# Designing a minibinder for zinc resistance-associated protein

The target is zinc resistance-associated protein from Zhongshania.

Target sequence: MKKFSSIVLLTAALAGFASAPVYAQDAAFGGARLETLTEQLKLTNDQQLKIKALLENYAKEAAVIRDGLIAAQESIRRVNLARLGDADVKRLSREAGRLSSEHTAALLNTQRGFYALLDKGQKQAYNKMRAEALEAAAIMNGK

Starting binder: SEILRAIESLRPRLSPLSVQWLRNYYGALALELARAAGKSGATRRRARRNLDRVERDVRALAAGGDPDGPEARRLIDDAAVSSVFSQ

Predicted starting complex, target first:
């Protein structure tokens, strides 16, 4: 399998250009948040490239799931309640459940891939960042 | 709180997943700005610029911007990707 984003970035760097074609413009995938994490975790250039590829793949999967959820929501809005049968209820609910399950898997797999790229010290720092964010959220909710 | 209300007002026009992504993204950027208070001026300005950009894009979308337009799609994609780093 060809790692298109990595090859394009290397080619651009060899030509003395920092800009890659489409993927450099789409570097907003994780842009602001990835900049912060890069600083705080001291991510290497190789880690940053691999994380961007993970984020690009997640963004593609998430967009498909988002479009599916919009369509499912419209189908539910248009349902004729007087003619809504058990088979319709099962079909509509199964589709919504499938999309939710697919998104959870995409998110967890991407998070796992990101975490696996971190070395031991980076993992410790990231775990601390997550714990602090969870505590901050709990305090905001009065827990 | 104005921006959170604007995001919530988008619920009939976006998927629930997109609304949740936007709420979390805005919250994450607001937290990053708050944490930048004791940092360098460059760090604070970058955090402010990022939050300002999201607020502007949310306001435009809430004011009737096209949810399928390039600005809205970029905003929602950035929010989706931000969820990878959420707690």
């Amino acid at each position: 399998m060809k790692k298109f984003s990595s090859i394009v970035l290397l080619t651009a760097a060899l030509a003395g250009f920092a800009s890659a074609p489409v993927y450099a413009q789409d570097a907003a995938f994780g842009g602001a948040r990835l900049e912060t994490l890069t600083e705080q975790l001291k991510l290497t250039n190789d880690q940053q490239l691999k994380i961007k590829a993970l984020l690009e793949n997640y963004a593609k999967e998430a967009a498909v799931i988002r479009d599916g959820l919009i369509a499912a929501q419209e189908s539910i809005r248009r349902v004729n309640l007087a003619r809504l049968g058990d088979a319709d209820v099962k079909r509509l609910s199964r589709e919504a459940g499938r999309l939710s399950s697919e998104h959870t898997a995409a998110l967890l797999n991407t998070q796992r891939g990101f975490y696996a790229l971190l070395d031991k010290g980076q993992k410790q720092a990231y775990n601390k960042m997550r714990a602090e964010a969870l505590e901050a959220a709990a305090i905001m909710n009065g827990k | 709180s104005e921006i959170l209300r604007a995001i919530e007002s988008l619920r009939p026009r976006l998927s629930p997943l997109s609304v949740q992504w936007l709420r979390n993204y805005y919250g994450a950027l607001a937290l990053e700005l708050a944490r930048a208070a004791g940092k360098s001026g460059a760090t604070r300005r970058r955090a402010r610029r990022n939050l300002d950009r999201v607020e502007r894009d949310v306001r435009a979308l809430a004011a009737g911007g096209d949810p399928d337009g390039p600005e809205a799609r970029r905003l929602i994609d950035d929010a989706a990707v931000s969820s990878v780093f959420s707690q």

All structures and binding outcomes here are computational estimates, and none has been measured.

## The binder's helices

What does Y25R+D77E+D78E do to the starting design? It is predicted to diminish binding. On binder helix 2, Tyr25 rested against target Arg33, whereas arginine finds no steady partner. On helix 4, Glu77 loses the salt bridge that aspartate made with target Arg66, and Glu78 only grazes target Ala28. The binder shifts, and no single swap can be blamed.

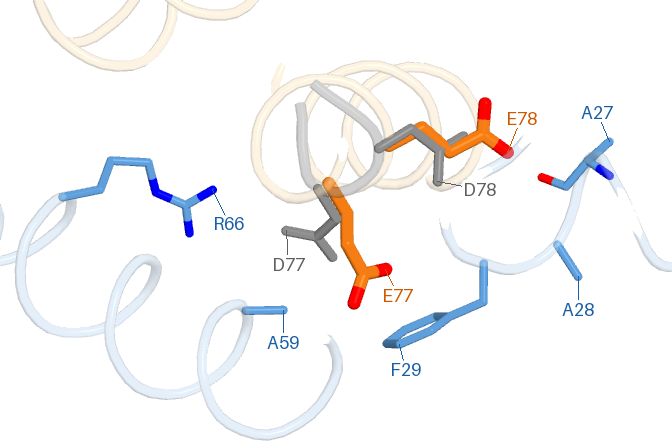
D77E+D78E near target Ala28, Phe29 and Arg66, with old side chains gray, new ones orange and target residues blue. Here and below, any dashes link polar atoms that lie close in one sampled model; the discussion ignores those that don't recur across predictions.

How does N24R+R74A, on helices 2 and 4, fare? The pair is predicted to boost binding and becomes the working design. Neither new residue touches the target steadily, and the old Arg74 only brushed target Gln25 and Ala28. Binder Ser15 and Leu17 now reach target Arg66, but other contacts fade, leaving the gain unexplained.

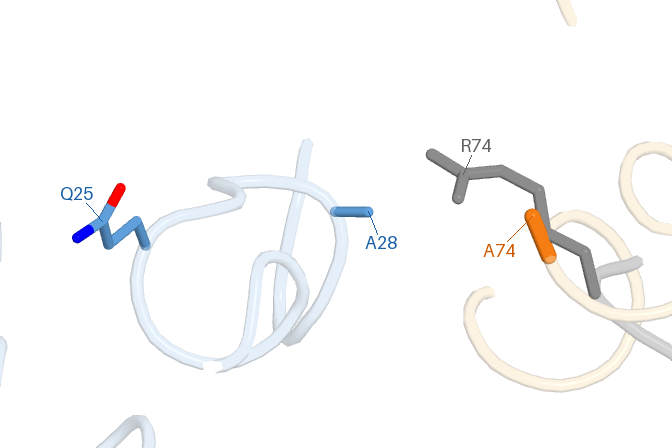
R74A beside target Gln25 and Ala28.

What follows from N50K+I76L+F85M? Predicted binding is greatly diminished, and no reliable pose emerges. Asn50 on binder helix 3 had hydrogen-bonded to target Glu35, while Ile76 on helix 4 made little contact. Phe85, in the binder's tail, had nestled among target Arg33, Leu37, Leu55 and Phe114. Losing that ring is a plausible cause, though not an isolated one.

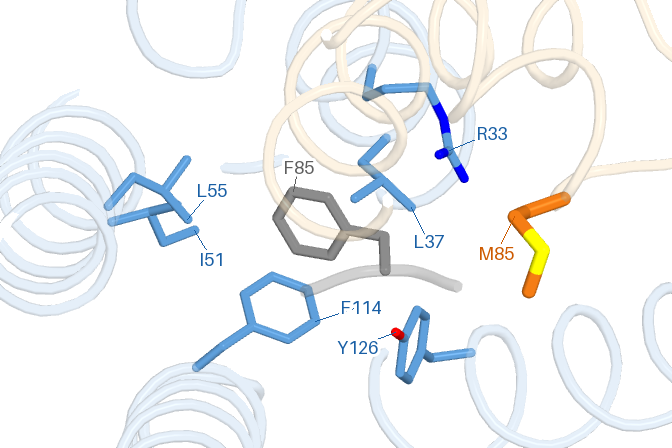
F85M overlaid on the earlier pose, among target Arg33, Leu37, Leu55 and Phe114.

## The loop before helix 2 and the C-terminal end

What happens with S15D? This loop swap is predicted to boost binding and is carried forward. Aspartate keeps serine's packing against target Arg66 and Ile70 and adds a salt bridge to Arg66, which also gains a hydrogen bond from binder Ser18. Pairing opposite charges probably accounts for the improvement.

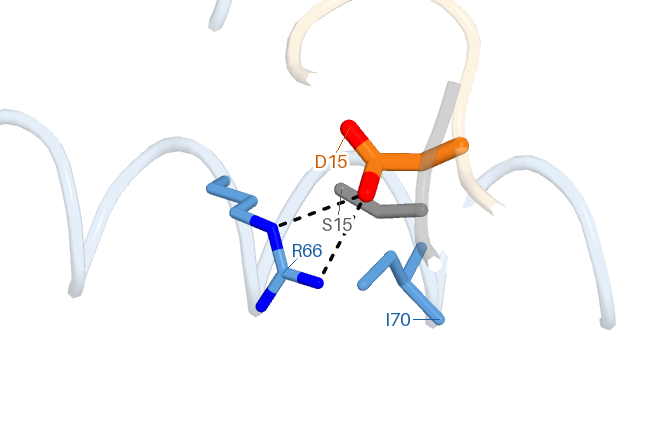
S15D beside target Arg66 and Ile70.

How does F85L affect the tail? It is predicted to diminish binding sharply. Leucine still meets target Arg33, Leu37 and Leu55 but misses Phe114. The binder shifts, and its Glu32 loses a salt bridge to target Arg33. Being hydrophobic is evidently not enough here, and the ring's shape seems to matter.

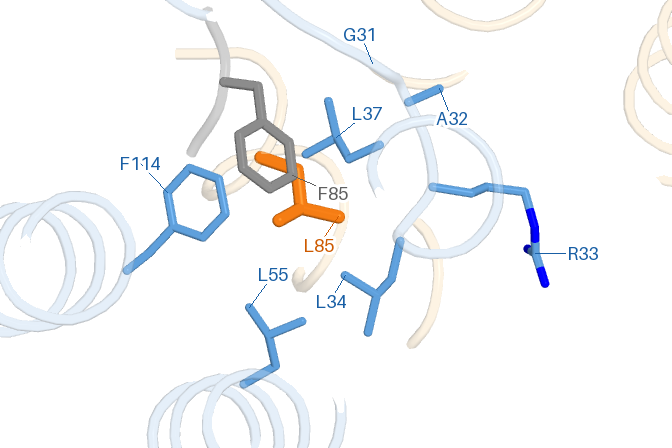
F85L among target Arg33, Leu34, Leu37, Leu55 and Phe114.

What about S83I, near the end of helix 4? The prediction is diminished binding. Serine's hydrogen bond to target Tyr58 gives way to packing against target Leu107, and the pose moves. The branched side chain may fit awkwardly here.

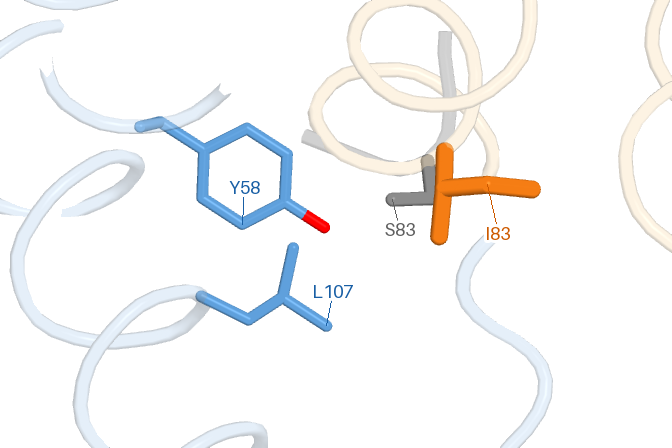
S83I near target Tyr58 and Leu107.

What does P67K+S83D+S86I bring? It is predicted to boost binding, and all three swaps join the working design. Binder loop position 67 stays clear of the target, and Asp83 gives up the bond to target Tyr58. In the tail, Ser86 only skimmed target Arg130, whereas Ile86 lies against Tyr126, Met129 and Arg130, with backbone hydrogen bonds to Arg33 and Tyr126. This added packing is the likeliest contributor, although the swaps come together.

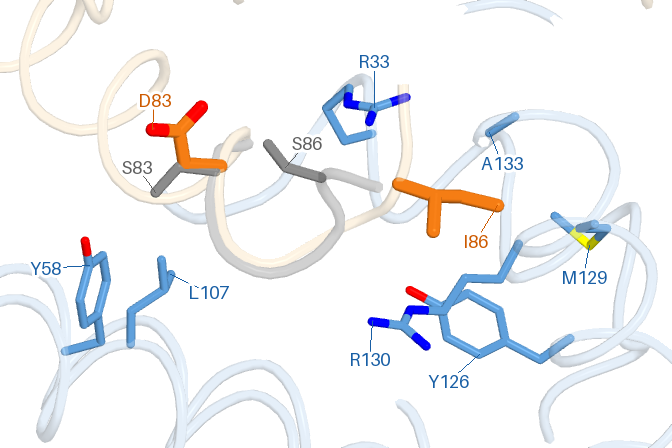
S86I+S83D with target Arg33, Tyr58, Tyr126, Met129 and Arg130.

## Helices 3 and 4 and the tail

How does helix 4 respond to E71D+A74P? Binding is predicted to diminish steeply, with no dependable pose. Neither original residue had a steady target contact. Proline cannot donate a backbone hydrogen bond, so it may disrupt the helix that positions the tail.

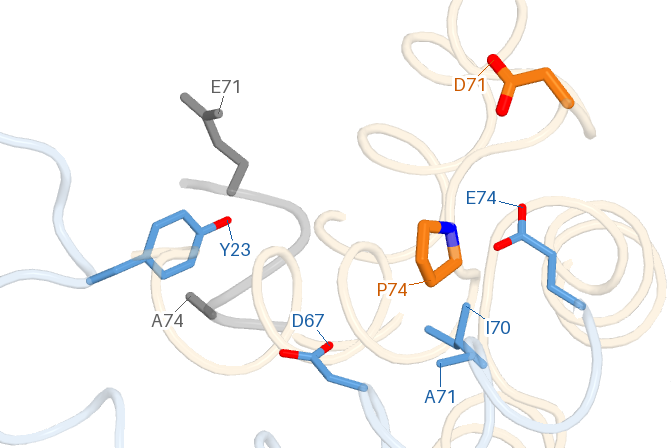
A74P+E71D overlaid on the earlier pose, with target Asp67, Ile70 and Glu74.

Where does N50W+P70K+Q87L lead? It greatly diminishes predicted binding and leaves the placement uncertain. Binder Pro70, on helix 4, had no steady contact, and the terminal Gln87 had only faint ones. Bulky tryptophan may not fit where Asn50 met target Ala32 and Glu35, but the cause is unresolved.

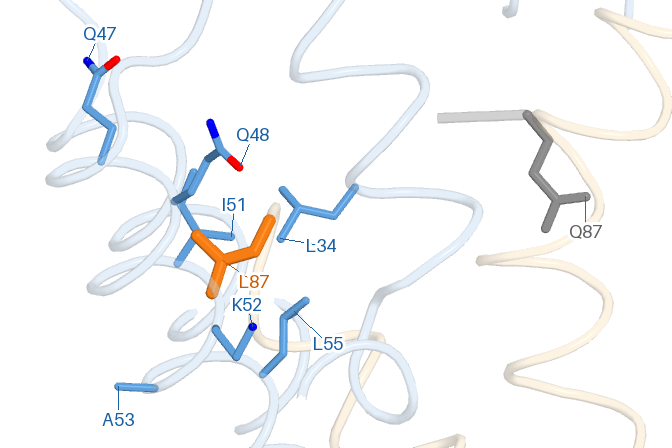
Q87L overlaid on the earlier pose, with target Leu34, Ile51 and Leu55.

What is the effect of D83L+I86T? Predicted binding is essentially unchanged, and the working design stays. Leu83, like aspartate, touches the target only lightly. Thr86 hydrogen-bonds to target Arg33 but gives up isoleucine's packing. A new salt bridge between binder Arg35 and target Glu132 may help offset the losses, which include the bridge from binder Asp15.

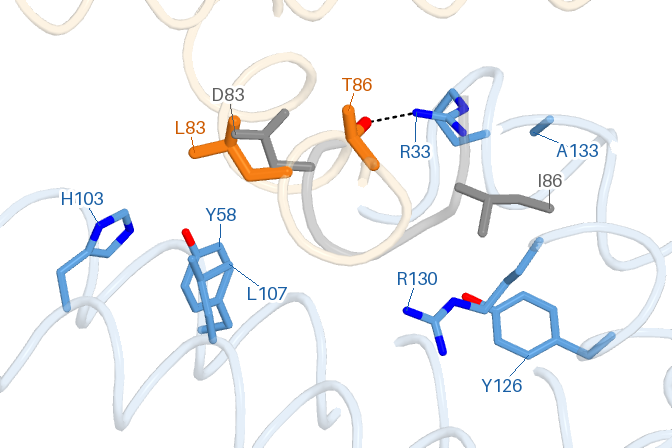
I86T+D83L with target Arg33, Leu107, Tyr126 and Arg130.

## Around target Arg33 and Arg66

What does Y25W do on helix 2? It is predicted to diminish binding severely. Tryptophan leans on target Arg33 just as tyrosine did, while binder Thr43 and Val81 lose packing against target Glu39 and Ala59, respectively. These modest changes do not explain so large a drop.

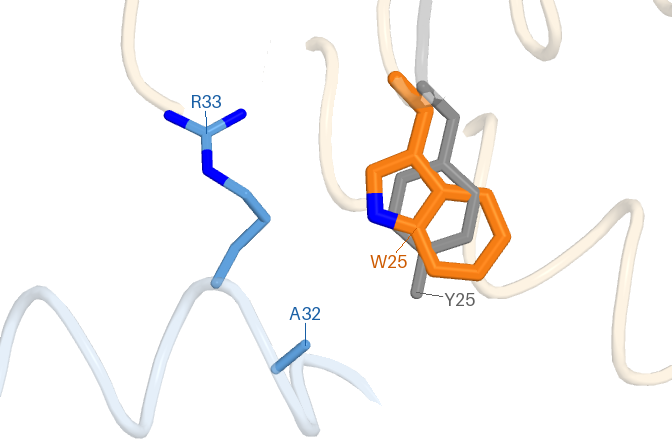
Y25W beside target Ala32 and Arg33.

How does L29D+A74Y+F85W compare with the working design? Its predicted binding is much diminished. On binder helix 2, Asp29 turns a faint contact into a salt bridge with target Arg33, while Tyr74 finds no steady partner. Trp85 keeps phenylalanine's neighbors and also reaches target Leu34, Ile51 and Tyr126. Yet the pose shifts, pulling binder Tyr25 and Ala28 off target Arg33. Extra contacts need not mean a better fit.

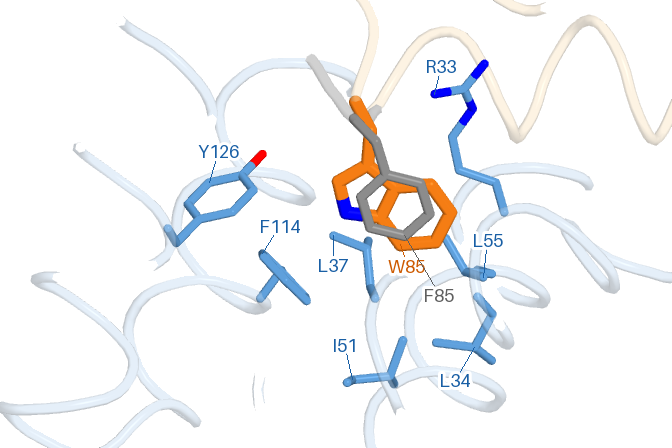
F85W among target Arg33, Leu37, Ile51, Leu55, Phe114 and Tyr126.

What comes of N50Q+I86F? The pair is predicted to diminish binding. Binder Gln50 adds hydrogen bonds to target Thr36 and the Ala32 backbone, but Phe86 keeps only target Arg130 of isoleucine's partners. The pose also moves and the salt bridge from binder Asp15 breaks, which may outweigh the new bonds.

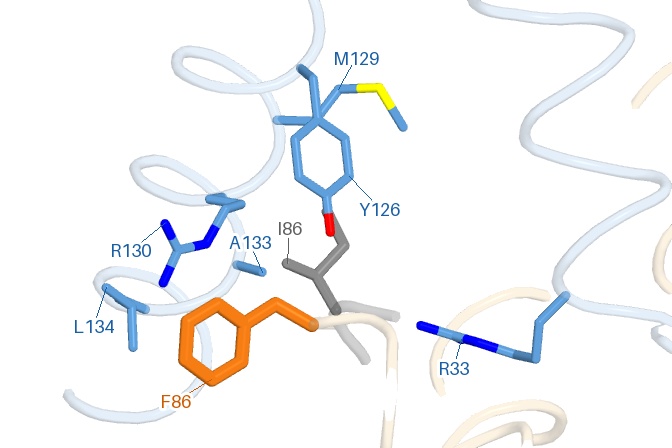
I86F near target Tyr126, Met129 and Arg130.

And D15W+A80V? A large drop in binding is predicted, with no trustworthy pose. Tryptophan removes the loop's charge partner for target Arg66, and valine adds bulk on helix 4 where Ala80 just reached target Tyr58 and Ala62. Either could be responsible.

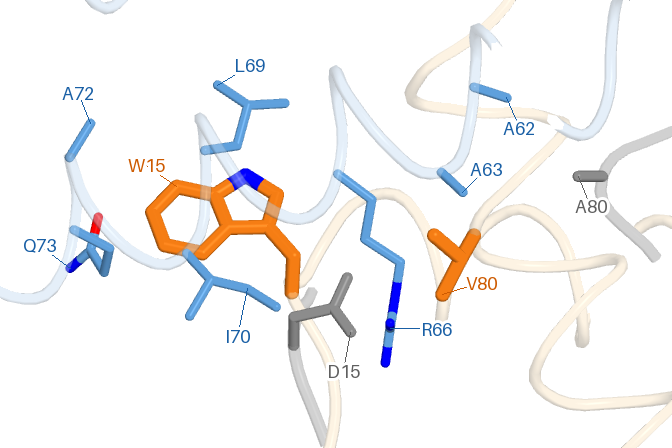
D15W+A80V overlaid on the earlier pose, with target Ala62, Arg66 and Ile70.

What results from W21Q+F85V? These swaps are predicted to diminish binding heavily. Trp21, on binder helix 2, covered target Ala62, Arg66 and His103, whereas glutamine offers a hydrogen bond to target Tyr58. Val85 falls short of target Phe114, as leucine did, and the binder shifts. Both swaps remove aromatic surface that probably helps seat it.

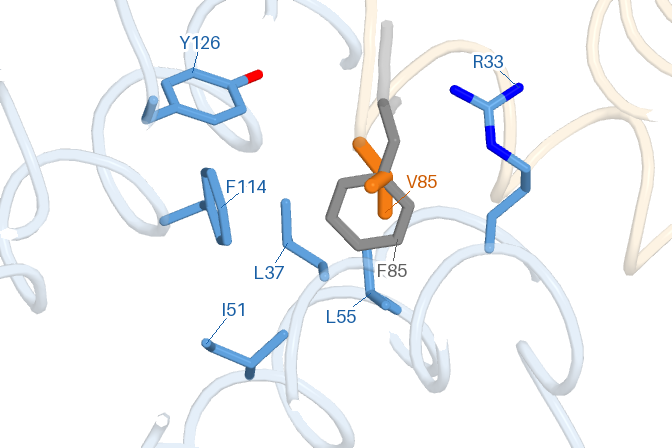
F85V among target Arg33, Leu37, Leu55 and Phe114.

## Helix 2 and the loops

How does A28S fare? It is predicted to diminish binding. Both residues sit against target Arg33 from binder helix 2, so the contacts offer no explanation. Serine's greater polarity or weaker preference for helices may be the cost.

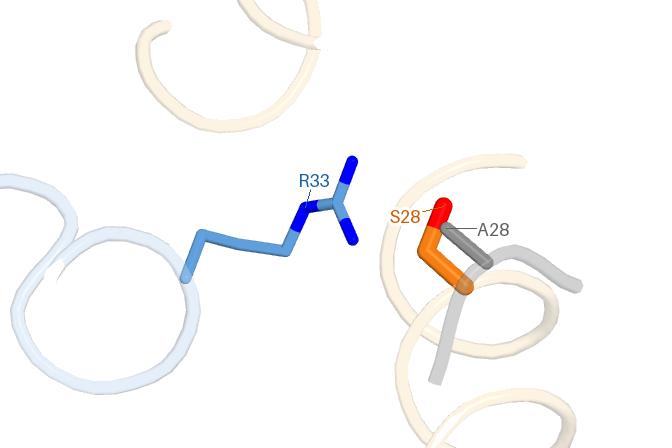
A28S beside target Arg33.

What changes with E32D+G65A? Predicted binding diminishes. On binder helix 2, the shorter Asp32 keeps the salt bridge to target Arg33 but loses the hydrogen bond to Thr36. Glutamate's reach may matter, although the loop swap at 65, which has no steady target contact, could also contribute.

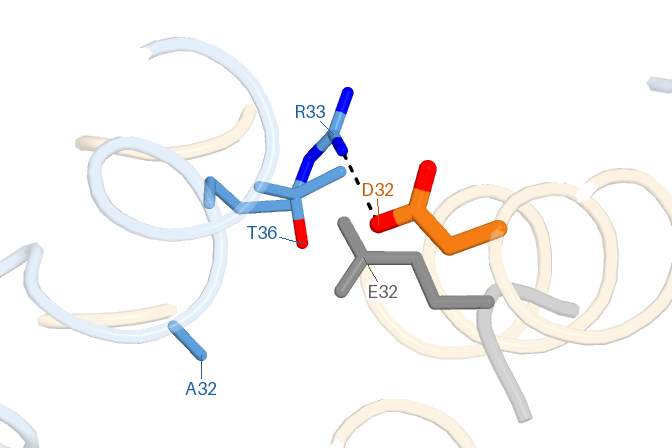
E32D near target Ala32, Arg33 and Thr36.

What does L29M+E32F+I76L do? It is predicted to diminish binding drastically, and no convincing pose is found. Binder Leu29 and Ile76 were marginal contacts, but phenylalanine can replace neither Glu32's salt bridge to target Arg33 nor its hydrogen bond to Thr36. That makes E32F a suspect, though I76L also appeared in an earlier candidate that lacked a reliable pose.

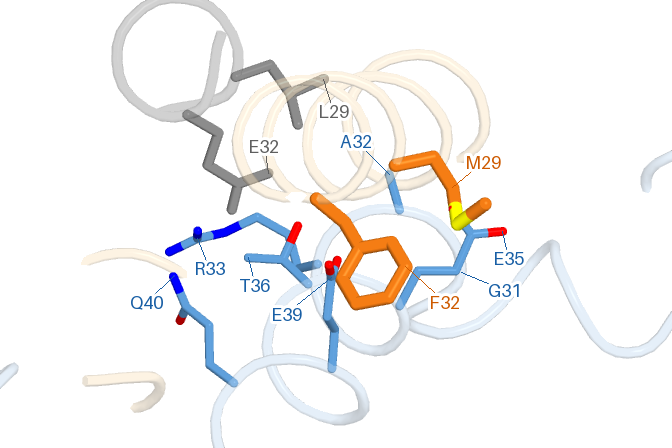
E32F+L29M overlaid on the earlier pose, with target Ala32, Arg33 and Thr36.

What happens with D15S? Restoring serine is predicted to diminish binding. The binder loop still packs against target Arg66 and Ile70, but the salt bridge is gone. This mirrors S15D and supports a role for the negative charge.

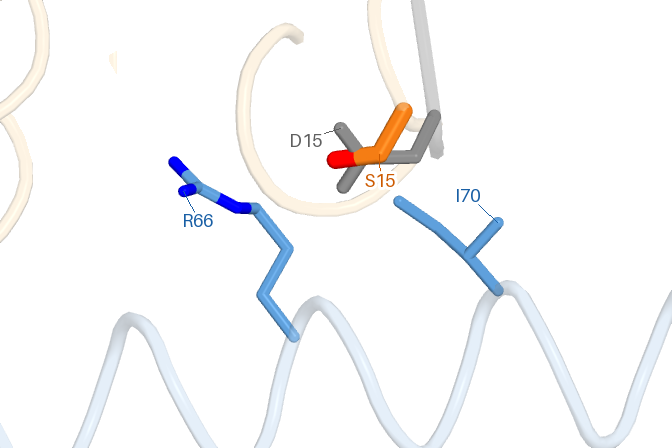
D15S beside target Arg66 and Ile70.

## The whole interface

The best design carries S15D+N24R+P67K+R74A+S83D+S86I. It has a confidently modeled interface and is predicted to bind far better than the start.

Final sequence: SEILRAIESLRPRLDPLSVQWLRRYYGALALELARAAGKSGATRRRARRNLDRVERDVRALAAGGDKDGPEARALIDDAAVSDVFIQ

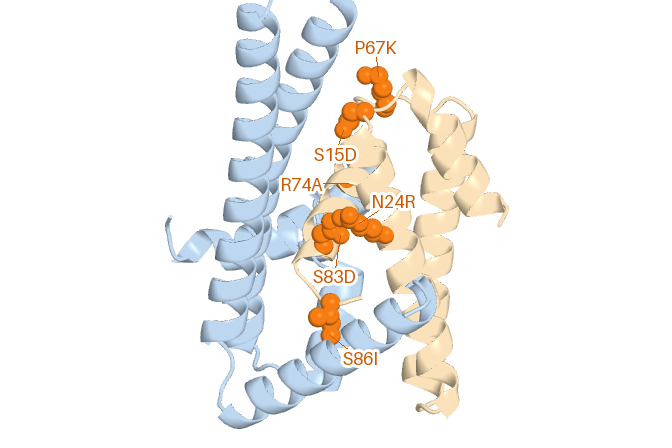
The final complex, with the target pale blue, the binder pale orange and side chains that differ from the start as orange spheres.

The predictions favor a binder whose C-terminal end fits the target's hydrophobic surface closely. Phe85 sits among target Leu37, Leu55 and Phe114, and every candidate replacing it fares far worse. Binder Val81 and Val84 also meet target Leu55, though neither was varied. Isoleucine at 86 suits target Tyr126 and Met129, while threonine is tolerated alongside Leu83.

At target Arg66, the predictions favor aspartate at binder position 15, with Trp21 packed nearby. At target Arg33, they favor keeping binder Tyr25, a small nonpolar Ala28 and the long, acidic Glu32, which also reaches target Thr36. Binder Asn50 supplies a compact polar partner for target Glu35.

The predictions disfavor tryptophan at binder position 25, leucine at 85, isoleucine at 83 and serine at 28. Less certainly, they also disfavor bulky replacements at 15, 32 and 50 and proline at 74. Swaps that add contacts while shifting the whole binder consistently fare worse.